# Shaping a nanobody against a Legionella isomerase

The starting design is a 113-residue nanobody whose three binding loops rest against a helical surface of its target, 5-carboxymethyl-2-hydroxymuconate Delta-isomerase from Legionella.

Target sequence: MPQLLLEYSANVIEKDKVTAVFPLLHAVLSQDLPAQLGNCKSRAVECKDYYIADGQPQQAFILVNLTILAGRSEETLQKVGEKLMAVLRQHFSASLNKLQLQIFLEIDVLEKRYFKITSAEPELKL

Starting design: QVQLQESGGGLVQPGGSLRLSCAASGTILSLSLVGWYRQAPGKERELVASILGTGSTYYAESVEGRFTISRDNVKNTLYLQMNSLKPEDTAMYYCRDILKDSWGQGTQVTVSS

The two are predicted to dock like this:
């Protein structure tokens, strides 16, 4: 971990370049959590079926969920959150300017019960 | 250990132009958010323009249409082209790597008739 999920409404203007944001988000995570770059994973999901508030067609969302292991201070998490939001704000600026876009970032901290297997380490460590 | 060095400031008449440069070391411009800030006497430091590693730009309303931010990833250099300068553009201008929390020393721009 860290793990990023970026969900977005299909009317987002930058839909052809959503994943181009991930290297920048990973650079923040690697620097400021910090995290090993090799542990950072991101995925994007286009939401073709969505409904926002009263259903006006210019309403849009981007929801980003960051999941991390425990052990970082609140100051560190606040700083990381602000930098991730600064990147998202600028990357999706066309949607912010032309739509009624809301961008959300949630940071979930996982305390325990995290299990991992890799091609390099195929056995589960307990 | 990001090091940022601004240059290109000076005294210019209203309507004139300047080009600021920021030599960056210790940062990768294609993987960061970098920008220019300014601080006029008695005012708070404000963001003037920024460029994201993917090429997306931002301009403060007060400079939009007059200022252009750009970068050269080979030279690892950030630029601010300032056209149609006004007395209210008089400030110390700072280069910043926003994601690394790094600031340059600043370069003075003075617009005076």
């Amino acid at each position: 971990m860290p793990q990023l999920l970026l969900e977005y409404s299909a009317n987002v203007i930058e839909k052809d370049k959503v994943t181009a944001v991930f290297p920048l988000l990973h650079a923040v995570l690697s620097q400021d959590l910090p995290a090993q770059l090799g542990n950072c994973k991101s995925r994007a999901v286009e939401c073709k079926d969505y409904y926002i508030a009263d259903g006006q067609p210019q309403q849009a969302f981007i929801l980003v969920n960051l999941t991390i292991l425990a052990g970082r201070s609140e100051e560190t998490l606040q700083k990381v959150g602000e930098k991730l939001m600064a990147v998202l704000r600028q990357h999706f600026s066309a949607s912010l300017n032309k739509l009624q876009l809301q961008i959300f970032l949630e940071i979930d901290v996982l305390e325990k019960r995290y299990f991992k297997i890799t091609s390099a380490e195929p056995e589960l460590k307990l | 250990q990001v090091q940022l060095q601004e240059s290109g400031g000076g005294l210019v008449q209203p309507g004139g132009s300047l080009r600021l440069s920021c030599a960056a070391s210790g940062t990768i411009l294609s993987l960061s958010l970098v920008g220019w800030y300014r601080q006029a006497p008695g005012k708070e430091r404000e963001l003037v323009a920024s460029i994201l590693g993917t090429g997306s730009t931002y301009y403060a309303e007060s400079v939009e249409g007059r200022f252009t931010i750009s970068r050269d990833n080979v030279k690892n250099t950030l630029y601010l082209q300032m056209n149609s300068l006004k007395p209210e553009d008089t400030a110390m201008y700072y280069c910043r790597d926003i994601l690394k929390d790094s600031w340059g020393q600043g370069t003075q721009v003075t617009v005076s008739s």

In CDR1, Leu31 and Leu33 touch target Pro23 and Ala86, respectively. In CDR2, Leu52 nestles among target Leu24, Val87, Gln90 and His91, with Thr54 alongside, while Ser50 and Ser56 hydrogen-bond to target Gln90. In CDR3, Leu99 lies against target Val28, Lys83 and Val87, Lys100 hydrogen-bonds to target Gln31, and Asp101 forms salt bridges with target Lys79 and Lys83.

Numbering runs sequentially along each chain rather than by an antibody scheme, and every mutation is in the binder. All structures and effects on binding here come from computational prediction, not laboratory tests.

## Step 1: Leu33Ile and Ser50Asn

Would you expect Leu33Ile with Ser50Asn to destabilise the complex? Yes, it is predicted to be greatly destabilised, so the starting design stays.

Leu33 touches target Ala86, and Ser50 hydrogen-bonds to target Gln90. The mutant cannot be placed reliably, leaving its contacts unknown. The longer asparagine may not fit serine's bonding geometry, though isoleucine could also be responsible.

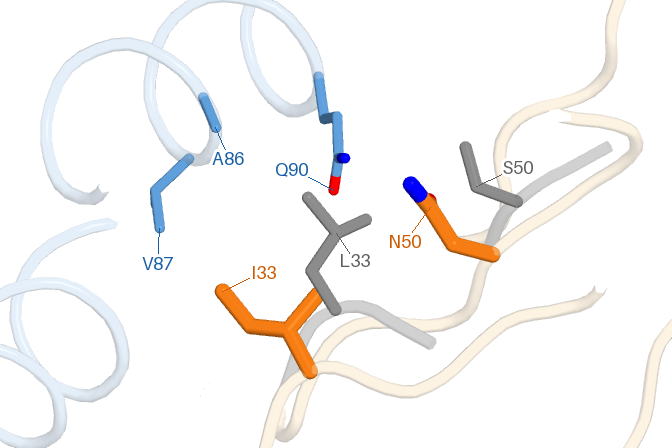
Leu33Ile and Ser50Asn, with old side chains gray, new ones orange, and target Ala86, Val87 and Gln90 blue. The close-ups each come from a single predicted structure, whose polar contacts are dashed; only those that persist from model to model count as bonds in the text.

## Step 2: Leu33Glu, Leu52Ile and Gly53Phe

Is the effect of Leu33Glu, Leu52Ile and Gly53Phe on affinity positive, negative, or null? Negative, by prediction, and all three are dropped.

No dependable binding arrangement emerges. A charge beside target Ala86, altered branching against target Leu24 and Val87, or a bulky ring where glycine grazes target Leu24 could each disturb the fit.

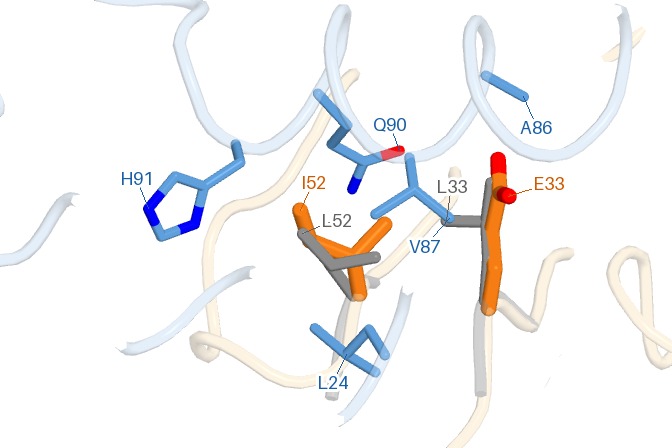
Leu52Ile and Leu33Glu, overlaid on the earlier pose, with target Leu24, Ala86, Val87, Gln90 and His91.

## Step 3: Ser32Thr, Tyr58Glu and Asp101Glu

Would Ser32Thr, Tyr58Glu and Asp101Glu compromise the binder's hold on the target? Unlikely; the hold is predicted to tighten, making this the best design so far.

Tyr58 only skims target Arg89 and Gln90, whereas Glu58 forms a salt bridge with the arginine and rests against the glutamine. Glu101 keeps the bridges to target Lys79 and Lys83, and its longer chain also lies along the latter. Position 32 still just grazes target Leu24. Better pairing with the target's positive charges plausibly explains the gain, although no mutation is tested alone.

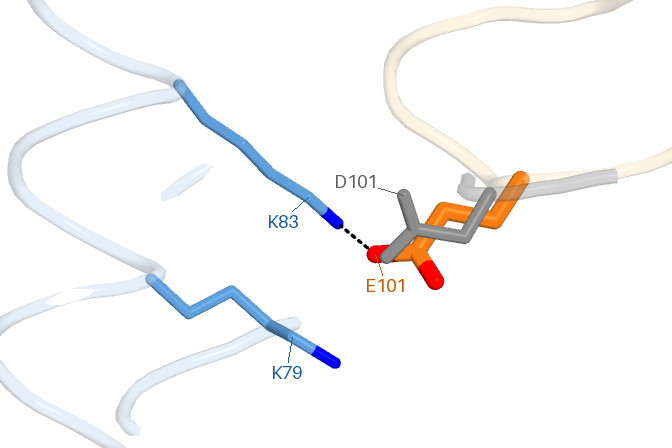
Asp101Glu beside target Lys79 and Lys83.

## Step 4: Glu58Gln and Glu101Tyr

Is there any binding benefit from Glu58Gln with Glu101Tyr? None. The pair is a severe predicted liability, and the step 3 design stays.

The mutant's placement is uncertain. Both replacements are neutral, so neither can keep the salt bridges to target Arg89, Lys79 and Lys83, a likely reason for the loss.

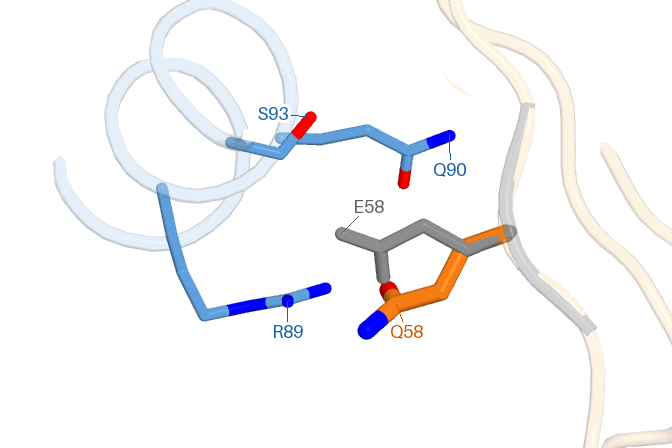
Glu58Gln, overlaid on the earlier pose, with target Arg89, Gln90 and Ser93.

## Step 5: Leu52Met, Ser56Asn and Glu58Tyr

Would you expect Leu52Met, Ser56Asn and Glu58Tyr to destabilise the complex? Yes, modelled stability falls sharply, and none is kept.

This changes the leucine lying between target Leu24 and Val87, a serine bonded to target Gln90, and the acid paired with target Arg89. Without a trustworthy structure of the mutant, these possible costs cannot be separated.

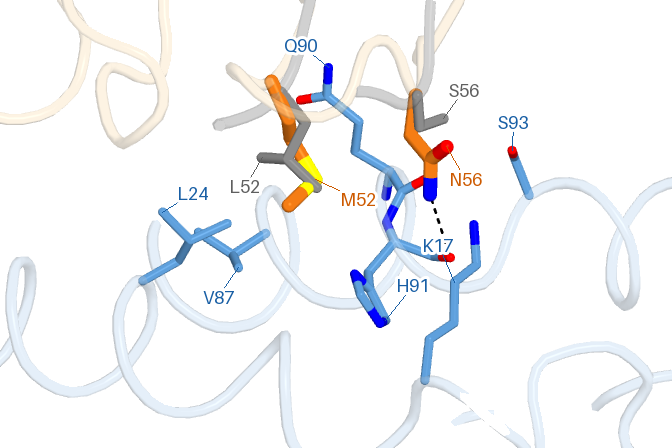
Leu52Met and Ser56Asn near target Leu24, Val87, Gln90 and His91.

## Step 6: Thr54Ser and Thr57Ile

Is the effect of Thr54Ser with Thr57Ile on affinity positive, negative, or null? Roughly null in the prediction, so the step 3 design stays.

Ser54 keeps threonine's hydrogen bond to target His91 but gives up its packing against that residue and target Ala20. Position 57 hardly reaches target Gln90 either way, and binder Leu99 loses a backbone hydrogen bond to target Gln31. The methyl group at position 54 appears dispensable.

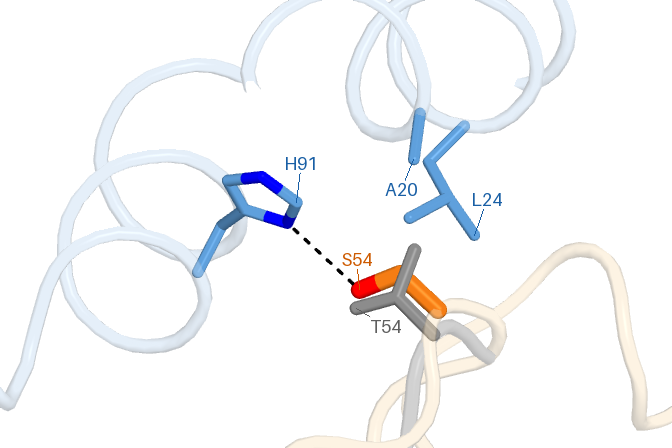
Thr54Ser with target Ala20, Leu24 and His91.

## Step 7: Ile51Met and Gly53Arg

Would Ile51Met with Gly53Arg compromise the binder's hold? Yes, the hold is expected to loosen, and both are dropped.

Arg53 leans on target Leu24, which glycine only brushes, while position 51 stays marginal. Binder Thr32 and Thr54 also gain contact with target Leu24, and Leu33 with target Ala86. However, Thr54 loses its hydrogen bond to target His91 and its packing there and at target Ala20. The new contacts apparently fail to repay that loss.

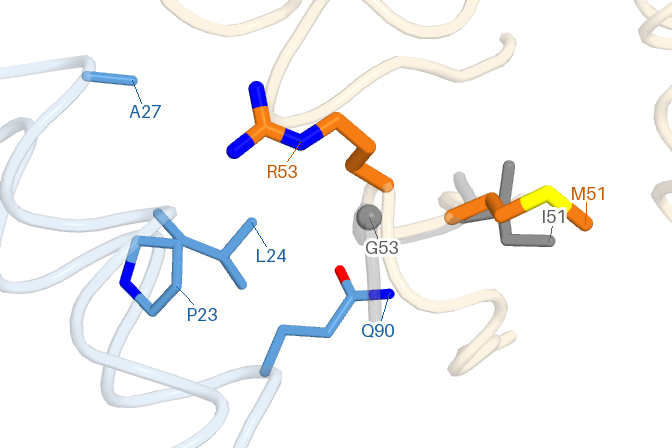
Gly53Arg and Ile51Met with target Pro23, Leu24, Ala27 and Gln90.

## Step 8: Leu52Thr and Leu99Ile

Does binding benefit from Leu52Thr with Leu99Ile? No, the computed penalty is large, and neither is kept.

Both leucines press against target Val87, and Leu99 also makes backbone hydrogen bonds to target Gln31 and Lys83. The mutant finds no convincing position. Both replacements branch close to the backbone, which may deny them leucine's reach.

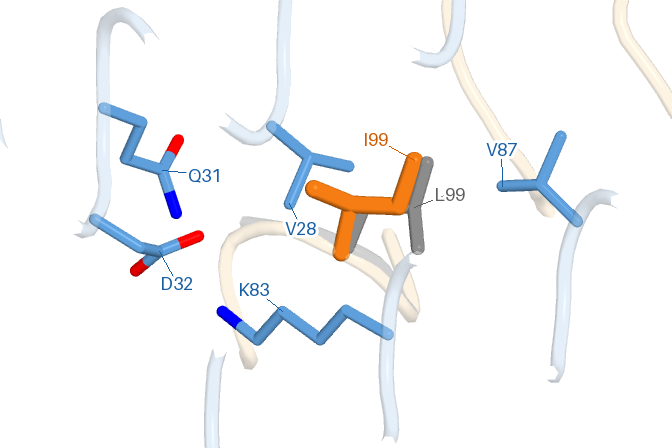
Leu99Ile, overlaid on the earlier pose, with target Val28, Gln31, Lys83 and Val87.

## Step 9: Glu58Gly, Lys100Arg and Glu101Asp

Would you expect Glu58Gly, Lys100Arg and Glu101Asp to destabilise the complex? Yes, severely, according to the prediction, so the step 3 design stays.

The new contacts are unresolved. Arg100 and Asp101 preserve the charges facing target Gln31, Lys79 and Lys83, whereas glycine removes the partner of target Arg89. That makes position 58 the leading suspect, though unproven.

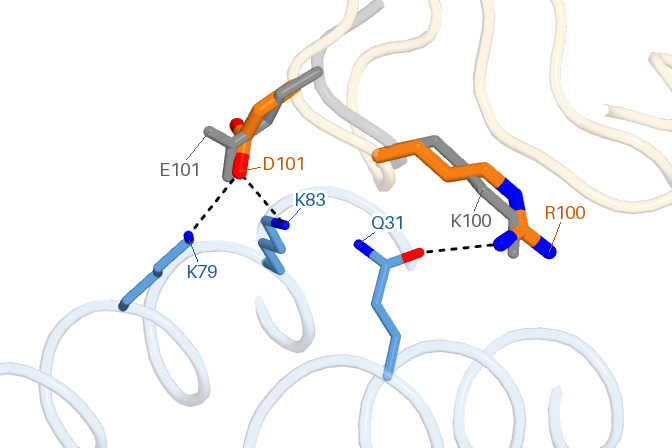
Glu101Asp and Lys100Arg with target Gln31, Lys79 and Lys83.

## Step 10: Thr57Tyr and Glu58Gln

Is the effect of Thr57Tyr with Glu58Gln on affinity positive, negative, or null? Strongly negative, as modelled, and both are dropped.

The binder has no clear placement. Glutamine is about glutamate's size but lacks its charge, pointing again to the salt bridge with target Arg89. A large ring at position 57, where threonine only skims target Gln90, could contribute too.

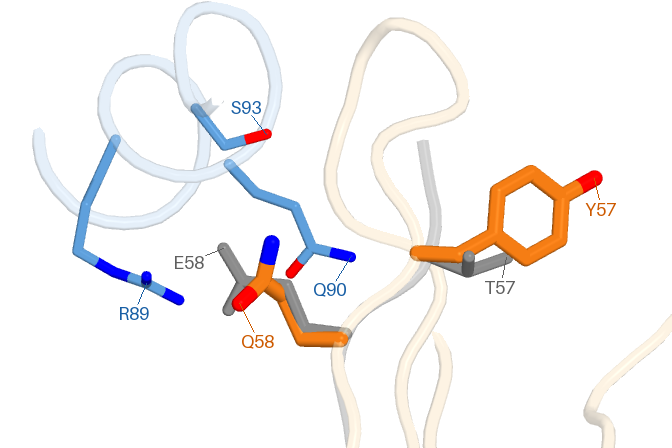
Glu58Gln and Thr57Tyr, overlaid on the earlier pose, with target Arg89, Gln90 and Ser93.

## Step 11: Glu58Tyr, Leu99Ser and Lys100Glu

Would Glu58Tyr, Leu99Ser and Lys100Glu compromise the binder's hold? Yes, the predicted hold is far weaker, and none is kept.

These mutations remove the acid facing target Arg89, shrink the leucine covering target Lys83 and Val87, and reverse the charge beside target Gln31. Any could be costly, and the modelled complex is too uncertain to tell which.

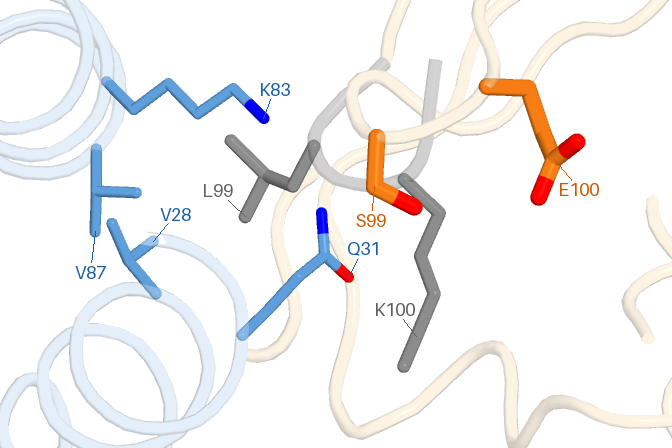
Leu99Ser and Lys100Glu, overlaid on the earlier pose, with target Val28, Gln31, Lys83 and Val87.

## Step 12: Ile28Asp and Lys100Arg

Is there any binding benefit from Ile28Asp with Lys100Arg? Yes, a predicted benefit, and this becomes the best design so far.

Arg100 retains the hydrogen bond to target Gln31 and now also lies against it, perhaps helped by its broad, flat guanidinium group. Binder Thr54 gains contact with target Leu24. Position 28 has no lasting target contact before or after, so the contacts cannot explain any contribution it makes.

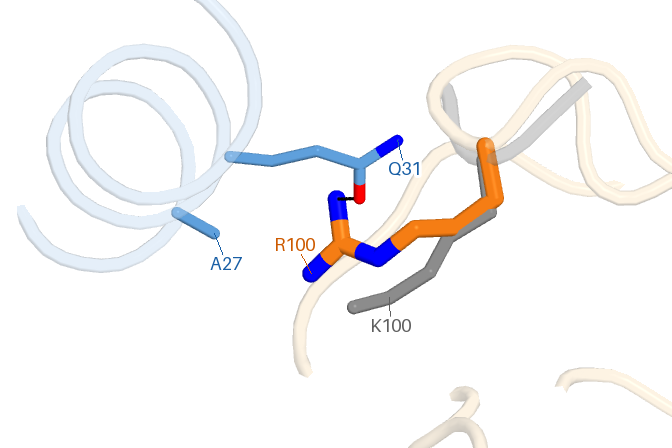
Lys100Arg beside target Ala27 and Gln31.

## Step 13: Ser30Arg, Ile51Leu and Thr54Ser

Would you expect Ser30Arg, Ile51Leu and Thr54Ser to destabilise the complex? No, it is predicted to be stabilised, and all three join the best design so far.

Positions 30 and 51 still only brush target Leu24 and Gln90, respectively. Ser54 keeps the hydrogen bond to target His91 while shedding threonine's packing against target Ala20, Leu24 and His91. These contacts do not explain the improvement.

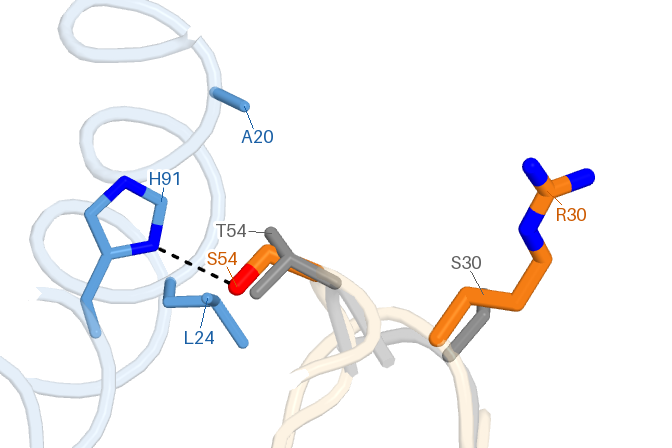
Thr54Ser and Ser30Arg with target Ala20, Leu24 and His91.

## Step 14: Leu31Ile, Leu52Arg and Gly53Ile

Is the effect of Leu31Ile, Leu52Arg and Gly53Ile on affinity positive, negative, or null? The computed effect is strongly negative, so the step 13 design stays.

No reliable arrangement is found. Arginine's charge probably suits the greasy patch at target Leu24 and Val87 poorly. Reshaping the contact with target Pro23 and adding bulk at binder position 53 may also hurt.

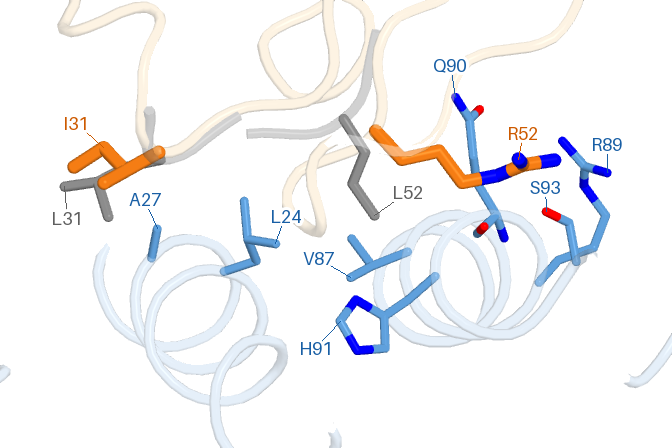
Leu52Arg and Leu31Ile, overlaid on the earlier pose, with target Leu24, Ala27, Val87, Gln90 and His91.

## Step 15: Thr32Val and Leu52Met

Would Thr32Val with Leu52Met compromise the binder's hold? Yes, a much weaker hold is expected, and both are dropped.

Thr32 hardly meets target Leu24, whereas Leu52 is closely surrounded by target residues. The mutant's contacts are uncertain, but flexible methionine may be a poor substitute for leucine's shape despite being hydrophobic. Valine's share remains unknown.

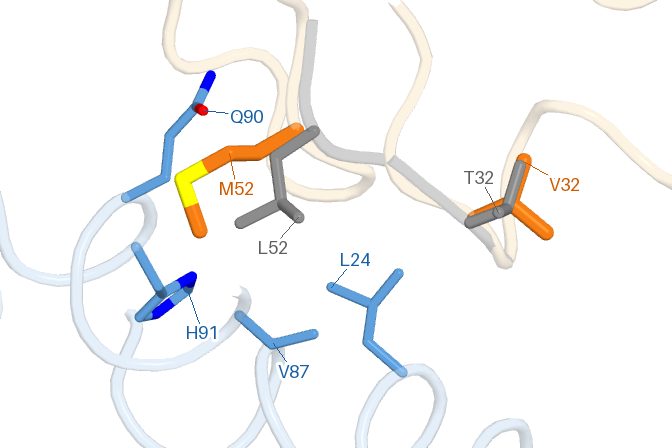
Leu52Met and Thr32Val, overlaid on the earlier pose, with target Leu24, Val87, Gln90 and His91.

## Step 16: Leu52Asn and Gly53Met

Does binding benefit from Leu52Asn with Gly53Met? No, the pair is a major predicted liability and is discarded.

The binder cannot be positioned with confidence. Asparagine resembles leucine in outline but would bring a polar amide against target Leu24 and Val87, while methionine in place of glycine may strain the loop.

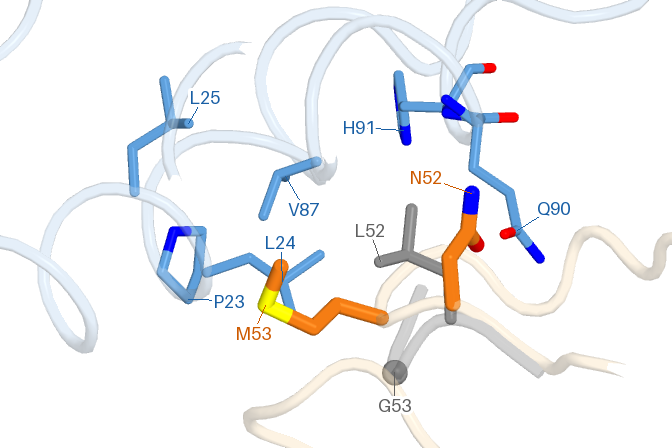
Leu52Asn and Gly53Met, overlaid on the earlier pose, with target Pro23, Leu24, Val87, Gln90 and His91.

## Step 17: Leu51Ile, Leu52Ser and Ser56Thr

Would you expect Leu51Ile, Leu52Ser and Ser56Thr to destabilise the complex? Yes, predicted stability drops steeply, and none is kept.

Ser52 merely grazes target Leu24 and Gln90, losing leucine's snug fit. Thr56 retains its backbone hydrogen bond to target Gln90 but trades its other contacts there for packing against target His91. Position 51 remains peripheral.

Elsewhere, binder Leu33 and Leu99 gain contacts, while Leu31 leaves target Pro23, Ser54 loses its bond to target His91, and Glu58 lifts off target Gln90. Vacating leucine's space may shift the whole interface.

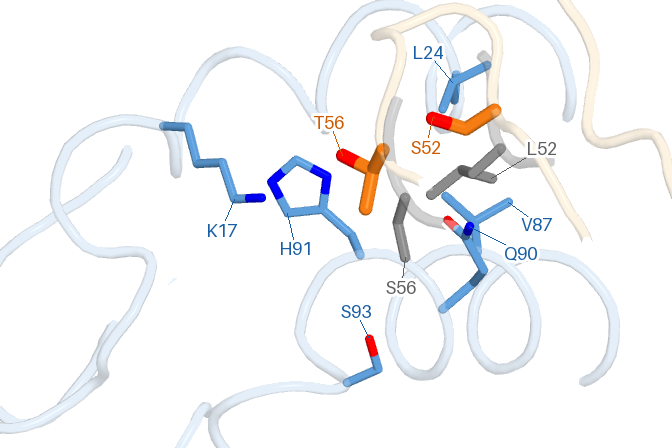
Ser56Thr and Leu52Ser with target Leu24, Val87, Gln90 and His91.

## Step 18: Thr32Ser and Glu58Tyr

Is the effect of Thr32Ser with Glu58Tyr on affinity positive, negative, or null? Negative, by prediction, so neither reversal is kept.

Position 32 grazes target Leu24 either way. Tyr58 loses the salt bridge to target Arg89 and only skims target Gln90. Binder Leu99 regains packing against target Val28 and a backbone hydrogen bond to target Gln31, apparently too little to compensate.

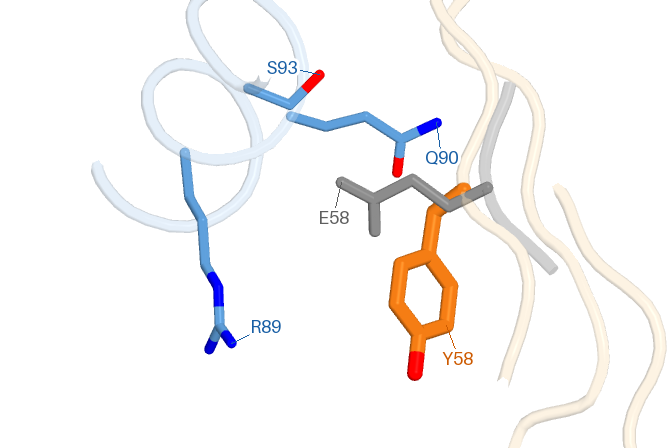
Glu58Tyr with target Arg89, Gln90 and Ser93.

## What this target wants from a binder

The best design overall comes from step 13 and is predicted to bind far better than the start. It carries Ile28Asp, Ser30Arg, Ser32Thr, Ile51Leu, Thr54Ser, Tyr58Glu, Lys100Arg and Asp101Glu, and its interface is modelled with confidence.

Final design: QVQLQESGGGLVQPGGSLRLSCAASGTDLRLTLVGWYRQAPGKERELVASLLGSGSTEYAESVEGRFTISRDNVKNTLYLQMNSLKPEDTAMYYCRDILRESWGQGTQVTVSS

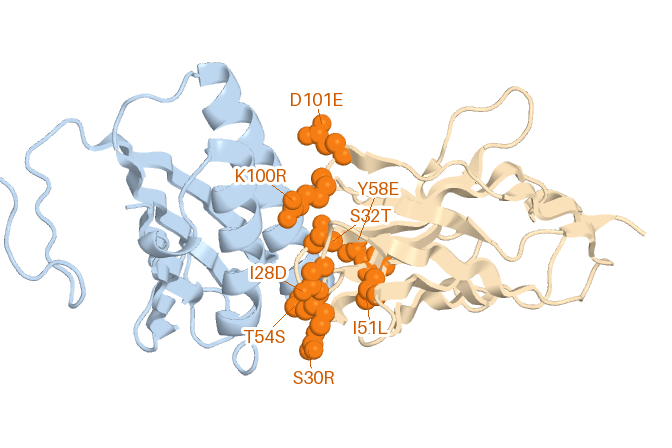
The whole final complex, with the target pale blue, the binder pale orange, and side chains that differ from the start as orange spheres.

The predictions favor a hydrophobic centre flanked by acids. Binder Leu52 fits among target Leu24, Val87, Gln90 and His91, Leu99 covers target Lys83 and Val87, and Leu31 meets target Pro23. Glutamate at binder position 58 pairs with target Arg89, and another at 101 with target Lys79 and Lys83.

They also favor small hydroxyl side chains in CDR2, with Ser50 and Ser56 bonding to target Gln90 and Ser54 to target His91, plus an arginine at binder position 100 against target Gln31.

The changes to avoid are replacing binder Leu52 or Leu99, even conservatively, removing the charge at 58 or 101, and enlarging Gly53. Every variant that does so is predicted to fare worse. Because the mutations always come in groups, the firmest lessons are the most often repeated ones: leucine at 52 and glutamate at 58.